# Designing a minibinder for a euryarchaeal PIN-domain protein

The target was a PIN-domain nucleic acid-binding protein from Euryarchaeota.

Target sequence: MAQLKLEQVYVIDADALINIGRWYPRDMKIFEPIWAKLEELVDEELLISHYEVYREVSSGYDYISEWCKKHSRIFKDVDDEQISIFEKVREVYDKNYWDRNITNPNPWADPWIIALAVQNKAIIVTNENKEKPNRIPSVARAFGINSLKPIEFFKEIGIQ

Starting minibinder: MELLANLRGEAEEVAERLIELLKKHKISKAKFDPETNILYLESKSGKKYEAKLKEPEEVFIRAVARSDGKTLSLLIHSPRGRVFSYIEIE

Co-folded model of the target and the binder:
């Protein structure tokens, strides 16, 4: 009934994952409910990300890197629909900003995160500035996709 | 925006197929070097471009005529979405 609240899918970016691990360390008992809720969403297939995010976060040796390796199934591959959306996402970016990031040897998952969110009608979890151009929140809004910072996300999923 | 090519396979095969498809569009000259896995393109306006395919065994290539009516984009990536090259050809 009302408990179905959620067919809402969330797509989380790399910086948000890293900061959650840094700000809410699981070895402190007060933060365990955050992790339990995240794992509930993982089990329900309601928290996902992109494989480019995995490539970035799995290179570390901290708890969040190990958590991501344990839950690697949330990091999705590309498909033709996502690639089609990716090409439309390009049109929202400034060309110089796009060129600098798309040719960077370091992973840049942003357009894939946005494409995945559009495909799933998801909310994006990110720490990025909501008002700066070329950032995830601003670009995603062009496609009707909302963004939440981690603290806002916790409130939405029922963590006080 | 119009899809012109959507190819996957071995780098050399995909590159040769792409060359044939693109000669019908903005590309006047094209060559693939299998030793370096670099695709060389020259537009009809005389501009030159290089695109690295990176992996010889399997690449994905998409070519799109952009909404501006002037640009052809070429996206080359791994099966899992790692971008090897992205170029915009005028």
């Amino acid at each position: 009934m009302a408990q179905l609240k959620l067919e809402q899918v969330y797509v989380i970016d790399a910086d948000a994952l890293i900061n959650i691990g840094r700000w809410y360390p699981r070895d402190m008992k007060i933060f365990e409910p955050i992790w339990a809720k995240l794992e509930e969403l993982v089990d329900e297939e309601l928290l996902i990300s992109h494989y480019e995010v995995y490539r970035e976060v799995s290179s570390g040796y901290d708890y969040i890197s190990e958590w991501c390796k344990k839950h690697s199934r949330i990091f999705k591959d590309v498909d033709d629909e996502q690639i089609s959306i990716f090409e439309k996402v390009r049109e929202v970016y400034d060309k110089n900003y796009w060129d600098r990031n798309i040719t960077n040897p370091n992973p840049w998952a942003d357009p894939w995160i946005i494409a995945l969110a559009v495909q799933n009608k998801a909310i994006i979890v990110t720490n990025e500035n909501k008002e700066k151009p070329n950032r995830i929140p601003s670009v995603a809004r062009a496609f009707g996709i909302n963004s939440l910072k981690p603290i806002e996300f916790f409130k939405e999923i029922g963590i006080q | 925006m119009e899809l012109l090519a959507n190819l996957r396979g071995e780098a050399e095969e995909v590159a040769e197929r792409l060359i044939e498809l693109l000669k019908k569009h903005k590309i006047s000259k094209a060559k693939f070097d299998p030793e370096t896995n670099i695709l060389y393109l020259e537009s009809k306006s005389g501009k030159k471009y290089e695109a690295k395919l990176k992996e010889p065994e399997e690449v994905f290539i998409r070519a799109v005529a952009r909404s501006d009516g002037k640009t052809l984009s070429l996206l080359i990536h791994s099966p899992r979405g790692r971008v090897f090259s992205y170029i915009e050809i005028e």

Every structure and outcome described here was computed, and none was measured.

## Step 1: H77E/R80K

Were the binder to take on H77E/R80K, the predicted result would be a large loss of binding. The variant could not be placed reliably on the target. Binder H77 had rested against target I83, while binder R80 lay against target Y51 and formed a salt bridge with target D77. Glutamate brought charge to a hydrophobic contact, and lysine lacked arginine's flat guanidinium group. Either could have been responsible, and the starting design remained the running best.

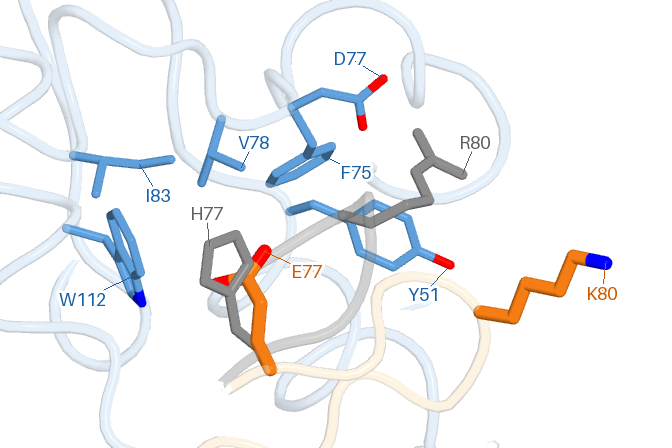
H77E/R80K overlaid on the earlier pose near target Y51, D77, I83 and W112, with old side chains gray, new ones orange and target residues blue. Each close-up shows one of several predicted models, with close polar atoms joined by dashes; the text follows the consensus of the predictions, so the two can differ.

## Step 2: R82Q

Set against the running best, the R82Q variant was predicted to bind better. Binder R82, in a loop, had made a backbone hydrogen bond to target E52 and leaned on target R55, bringing like charges together. Glutamine kept both contacts without the charge, so relief of repulsion was the likely benefit. Although binder V64 lost touch with target E87, R82Q was carried forward.

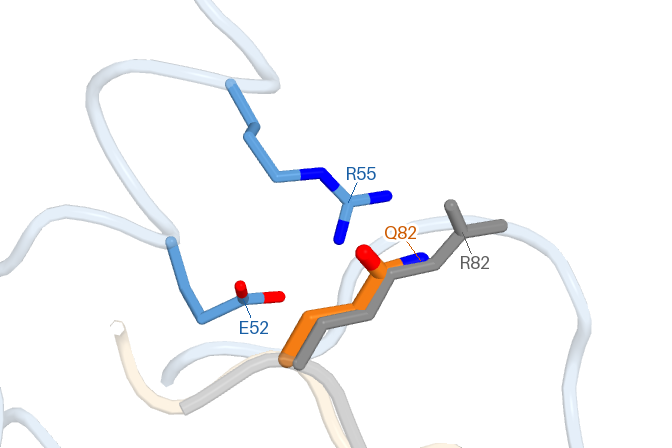
R82Q beside target E52 and R55.

## Step 3: M1A/P79E

The predicted bottom line on M1A/P79E was much poorer binding, with no dependable docking arrangement. Binder M1 had lain across target E87, K88 and E91, a surface that alanine was probably too short to cover. Binder P79 only grazed target V78, but its rigid ring may have shaped the loop. The two effects could not be separated, and neither change was kept.

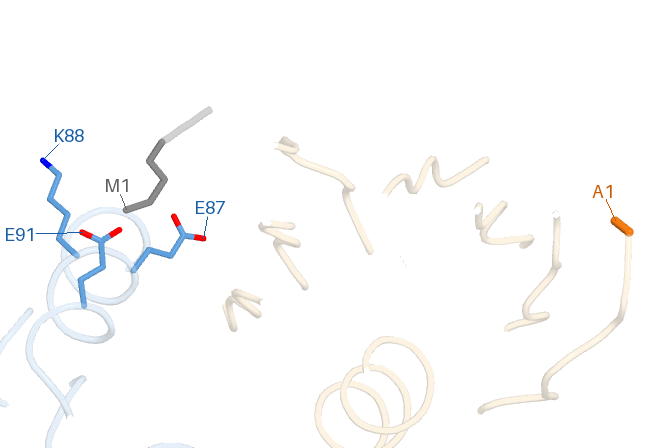
M1A overlaid on the earlier pose, with target E87, K88 and E91.

## Step 4: Y86F/E88R

Given Y86F/E88R, the model expected greatly diminished binding and found no settled complex. On the binder's seventh strand, Y86 had nestled against target R90, W98 and I102, while E88 formed salt bridges with target R90 and K95, despite the nearby target D99. Phenylalanine removed only a hydroxyl, whereas arginine turned a complementary charge into an opposing one. The reversal was the likelier cause, though it was not tested alone. The pair was dropped.

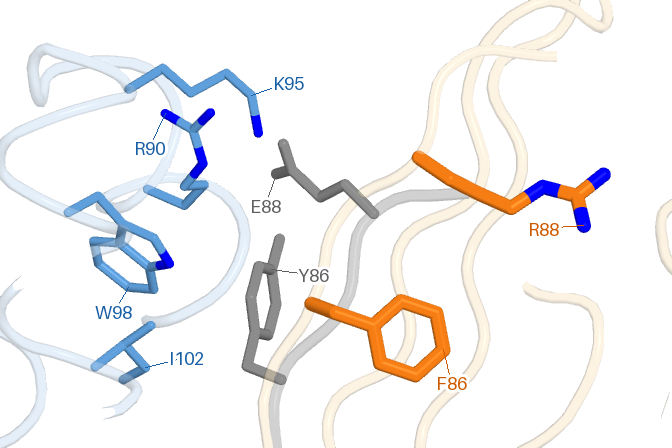
Y86F/E88R overlaid on the earlier pose, with target R90, K95, W98 and I102.

## Step 5: L21I

With L21I in the binder, the predicted result was essentially no change in binding. Neither side chain at this position in the binder's first helix made lasting contact with the target. Exchanging similar hydrophobic residues away from the interface apparently mattered little, and leucine stayed.

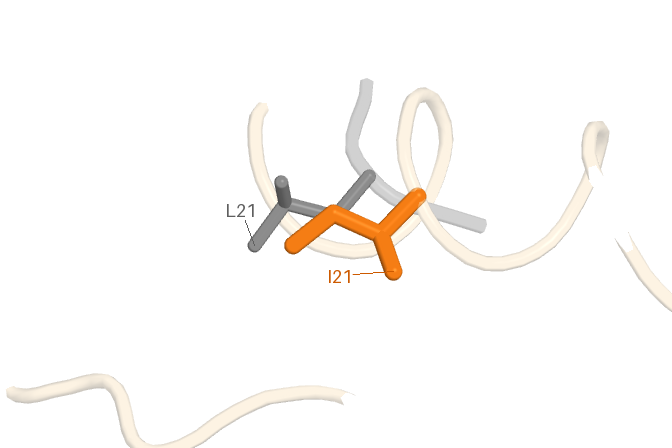
L21I, with no target residue close enough to draw.

## Step 6: L53F

The L53F variant was compared with the running best, and its computed binding was about the same. This binder loop position had no steady contact with the target before or after the change. The aromatic ring seemed to be tolerated, but it was not adopted.

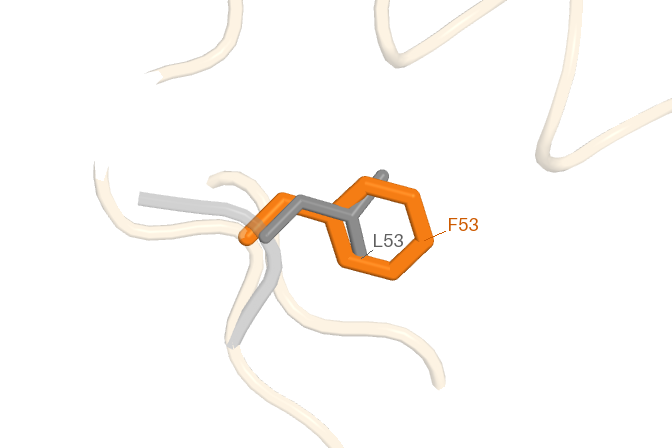
L53F, with no target residue near enough to show.

## Step 7: K54F

For K54F, the prediction came down to poorer binding. Neither the lysine nor the phenylalanine in this binder loop engaged the target consistently, and binder R80 even gained a hydrogen bond between its backbone and that of target V78. The contacts did not explain the decline, and the change was discarded.

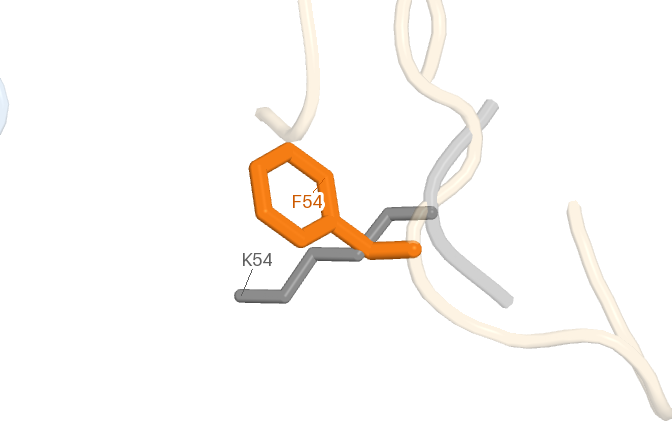
K54F, with no target residue within drawing range.

## Step 8: V83W

Given V83W, the model anticipated sharply reduced binding and could not position the binder with confidence. Binder V83 had fitted against the hydrophobic side chains of target I102 and W112. Tryptophan offered more nonpolar surface, but its double ring probably exceeded the space available to this loop. Valine was retained.

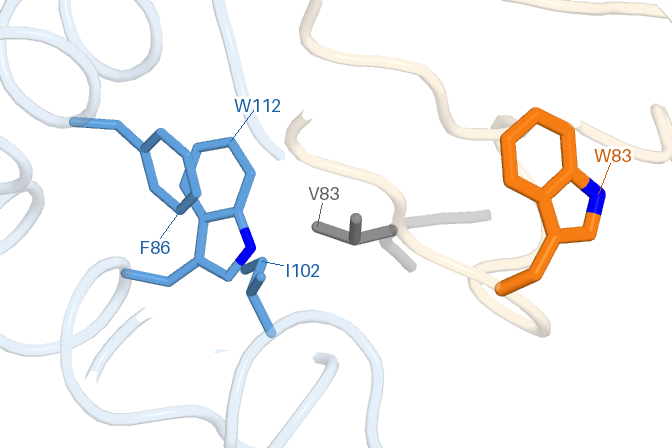
V83W overlaid on the earlier pose, with target F86, I102 and W112.

## Step 9: G81L/E88L

Were the binder to carry G81L/E88L, a severe loss of binding would be expected. No reliable complex emerged. Binder G81 had made a backbone hydrogen bond to target W112, a close approach that a branched side chain could obstruct. Leucine at binder position 88 also removed the charge that paired with target R90 and K95. The blame could not be divided, and both changes were set aside.

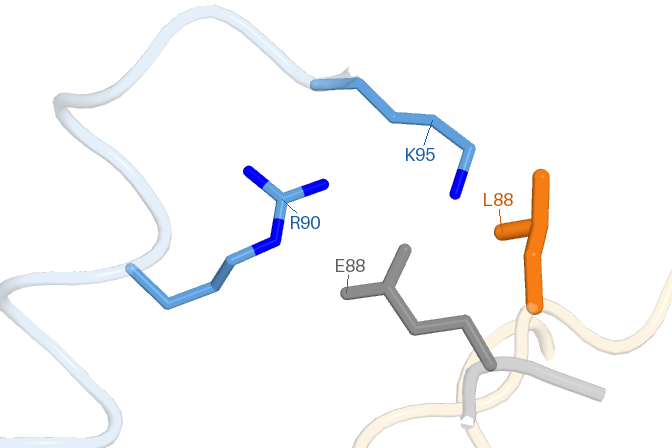
E88L overlaid on the earlier pose, with target R90 and K95.

## Step 10: Y86W

Against the running best, the Y86W variant's predicted binding was far inferior, and its placement was uncertain. Binder Y86 had sat against target R90, W98 and I102. Tryptophan preserved aromatic character but changed the ring's size and shape and removed the hydroxyl, which suggested that aromaticity alone was not enough. Tyrosine stayed.

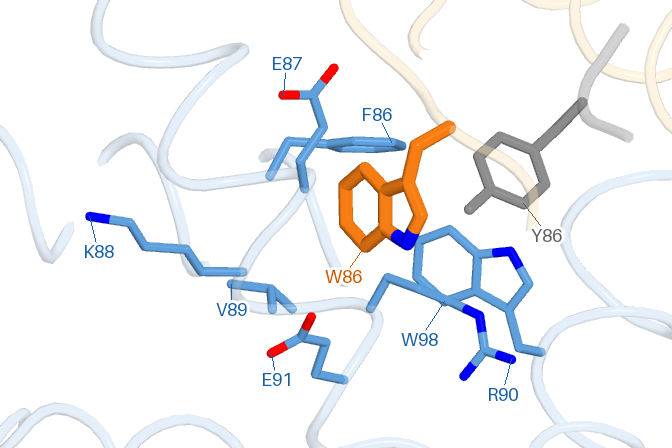
Y86W overlaid on the earlier pose, with target residues including F86, R90 and W98.

## Step 11: S67F

The computed verdict on S67F was much poorer binding, without a well-defined bound position. Binder S67, in a loop, had formed a hydrogen bond with target E91. Phenylalanine had no hydroxyl to offer and probably crowded the carboxylate with a nonpolar ring. The change was rejected.

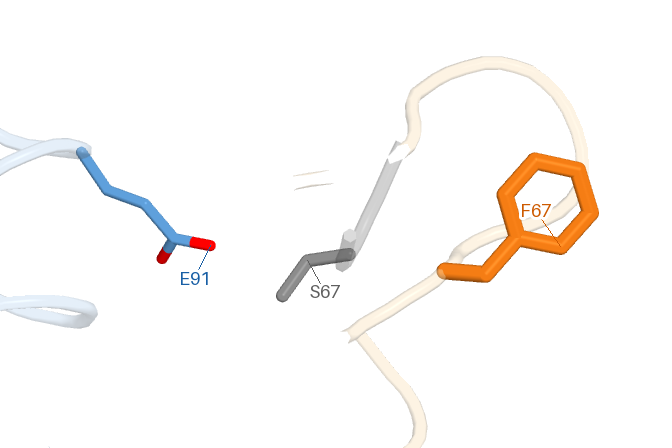
S67F overlaid on the earlier pose, with target E91.

## Step 12: H25N/Q82K

Given H25N/Q82K, the model expected diminished binding. Binder position 25, in the first helix, made no steady target contact with either residue. Binder K82 kept glutamine's contacts with target E52 and R55 but restored a positive charge beside R55.

Elsewhere, binder R62 and V64 gained contact with target E87, but binder R66 came near the like-charged target R90, and binder G81 lost its hydrogen bond to target W112. Renewed repulsion at position 82 would agree with step 2, although a contribution from H25N could not be excluded. Neither change was kept.

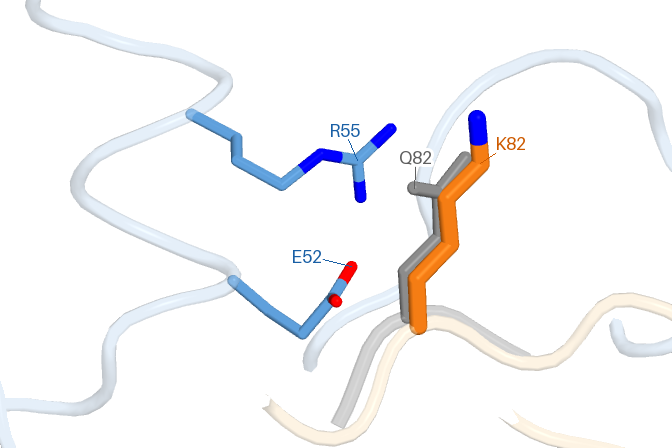
Q82K beside target E52 and R55.

## Step 13: R62K/R66K

Were R62K/R66K introduced, the predicted result would be a steep loss of binding. The model found no trustworthy docking geometry. Binder R62 had touched target I83 and formed a salt bridge with target E87. Binder R66 had hydrogen-bonded to the backbone of that glutamate and paired with target E91. The lysines preserved charge, so arginine's reach or hydrogen-bonding geometry probably mattered at one or both sites. The pair was not adopted.

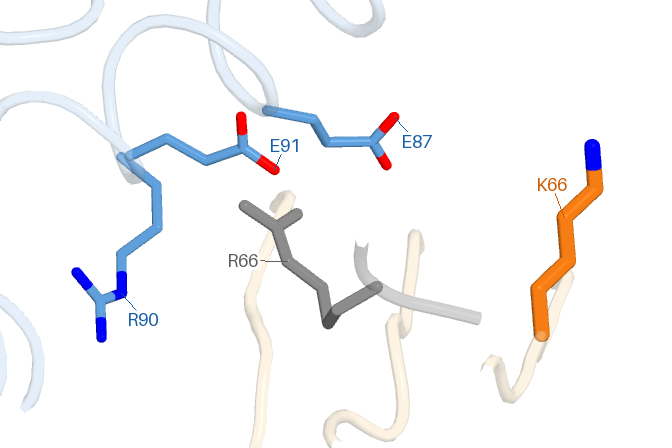
R66K overlaid on the earlier pose, with target E87, R90 and E91.

## Step 14: R62H/H77L

The R62H/H77L variant was set against the running best, and its predicted binding was superior. On the binder's fifth strand, H62 lay against target I83 and E87, replacing the salt bridge to E87 with a hydrogen bond. On the sixth strand, H77 had only brushed target V78 and I83, whereas L77 settled against target I83 and W112.

Binder N6 also gained a hydrogen bond to target D80, binder F60 met target V78, and binder V64 regained target E87. Fuller hydrophobic contact was a plausible explanation, consistent with the poor prediction for the H77E-containing variant, but neither change could be credited alone. Both were carried forward alongside R82Q.

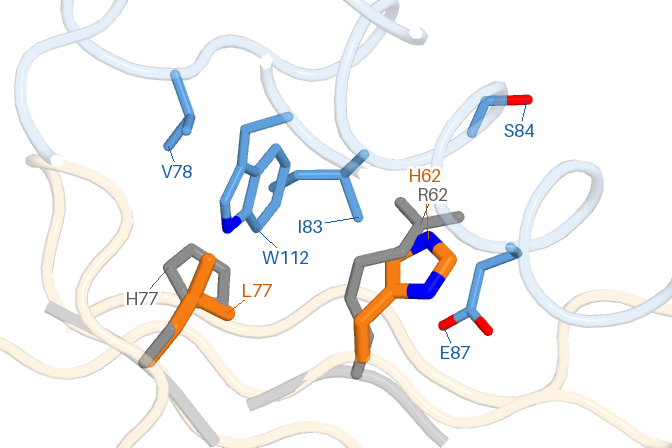
R62H/H77L with target V78, I83, S84, E87 and W112.

## Step 15: L53F

On this background, the predicted bottom line on L53F was far poorer binding. Binder position 53 still made no steady target contact. However, binder M1 lost target E87 and K88, and binder F60 lost target V78, while binder V64 gained target I83 and binder R66 gained contact with target E87. These shifts suggested an indirect effect without clearly explaining its size. A change that was neutral in step 6 had not remained so, and it was dropped.

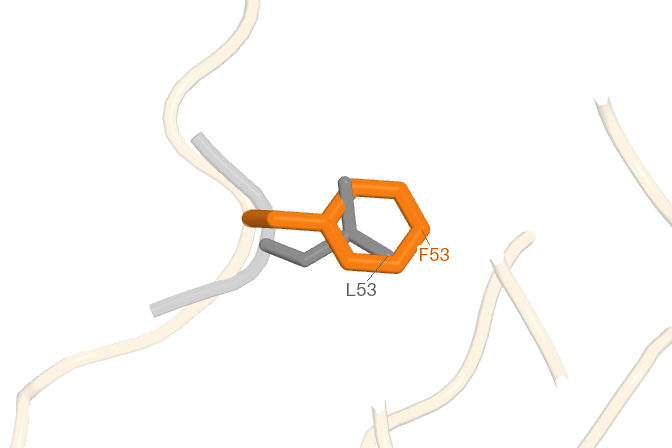
L53F, with no target residue close enough to appear.

## The final design

The overall best design carried R62H/H77L/R82Q. It had a confidently modelled interface and was predicted to bind better than the starting design.

Final sequence: MELLANLRGEAEEVAERLIELLKKHKISKAKFDPETNILYLESKSGKKYEAKLKEPEEVFIHAVARSDGKTLSLLILSPRGQVFSYIEIE

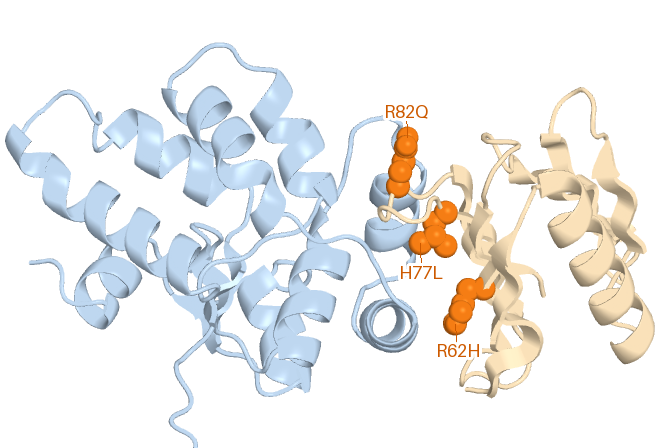
The whole final complex, with the target pale blue, the binder pale orange and side chains differing from the start shown as orange spheres.

## What this target wants from a binder

The predictions favored closely fitted nonpolar contacts: binder L77 against target I83 and W112, binder V83 against target I102 and W112, and binder Y86 against target R90, W98 and I102. Binder M1, F60, V64 and L75 extended this packing.

Around these, the preferred model matched polar partners. Binder R8 and N6 met target D80, binder R80 met target D77, and binder E88 met target R90 and K95. Binder H62, R66 and the small hydroxyl-bearing S67 engaged target E87 and E91. Neutral Q82 suited target R55, while binder P79 and G81 supplied backbone hydrogen bonds. Several of these preferences rested only on paired changes or modelled contacts.

The predictions argued against positive charge at binder position 82 and bulky aromatic replacements at 67, 83 and 86. More tentatively, they disfavored removing the acid at 88, placing one at 77, or assuming that lysine could replace an interface arginine. Phenylalanine was also unfavorable at binder position 54 and, in the final background, at 53, although neither had a steady target contact.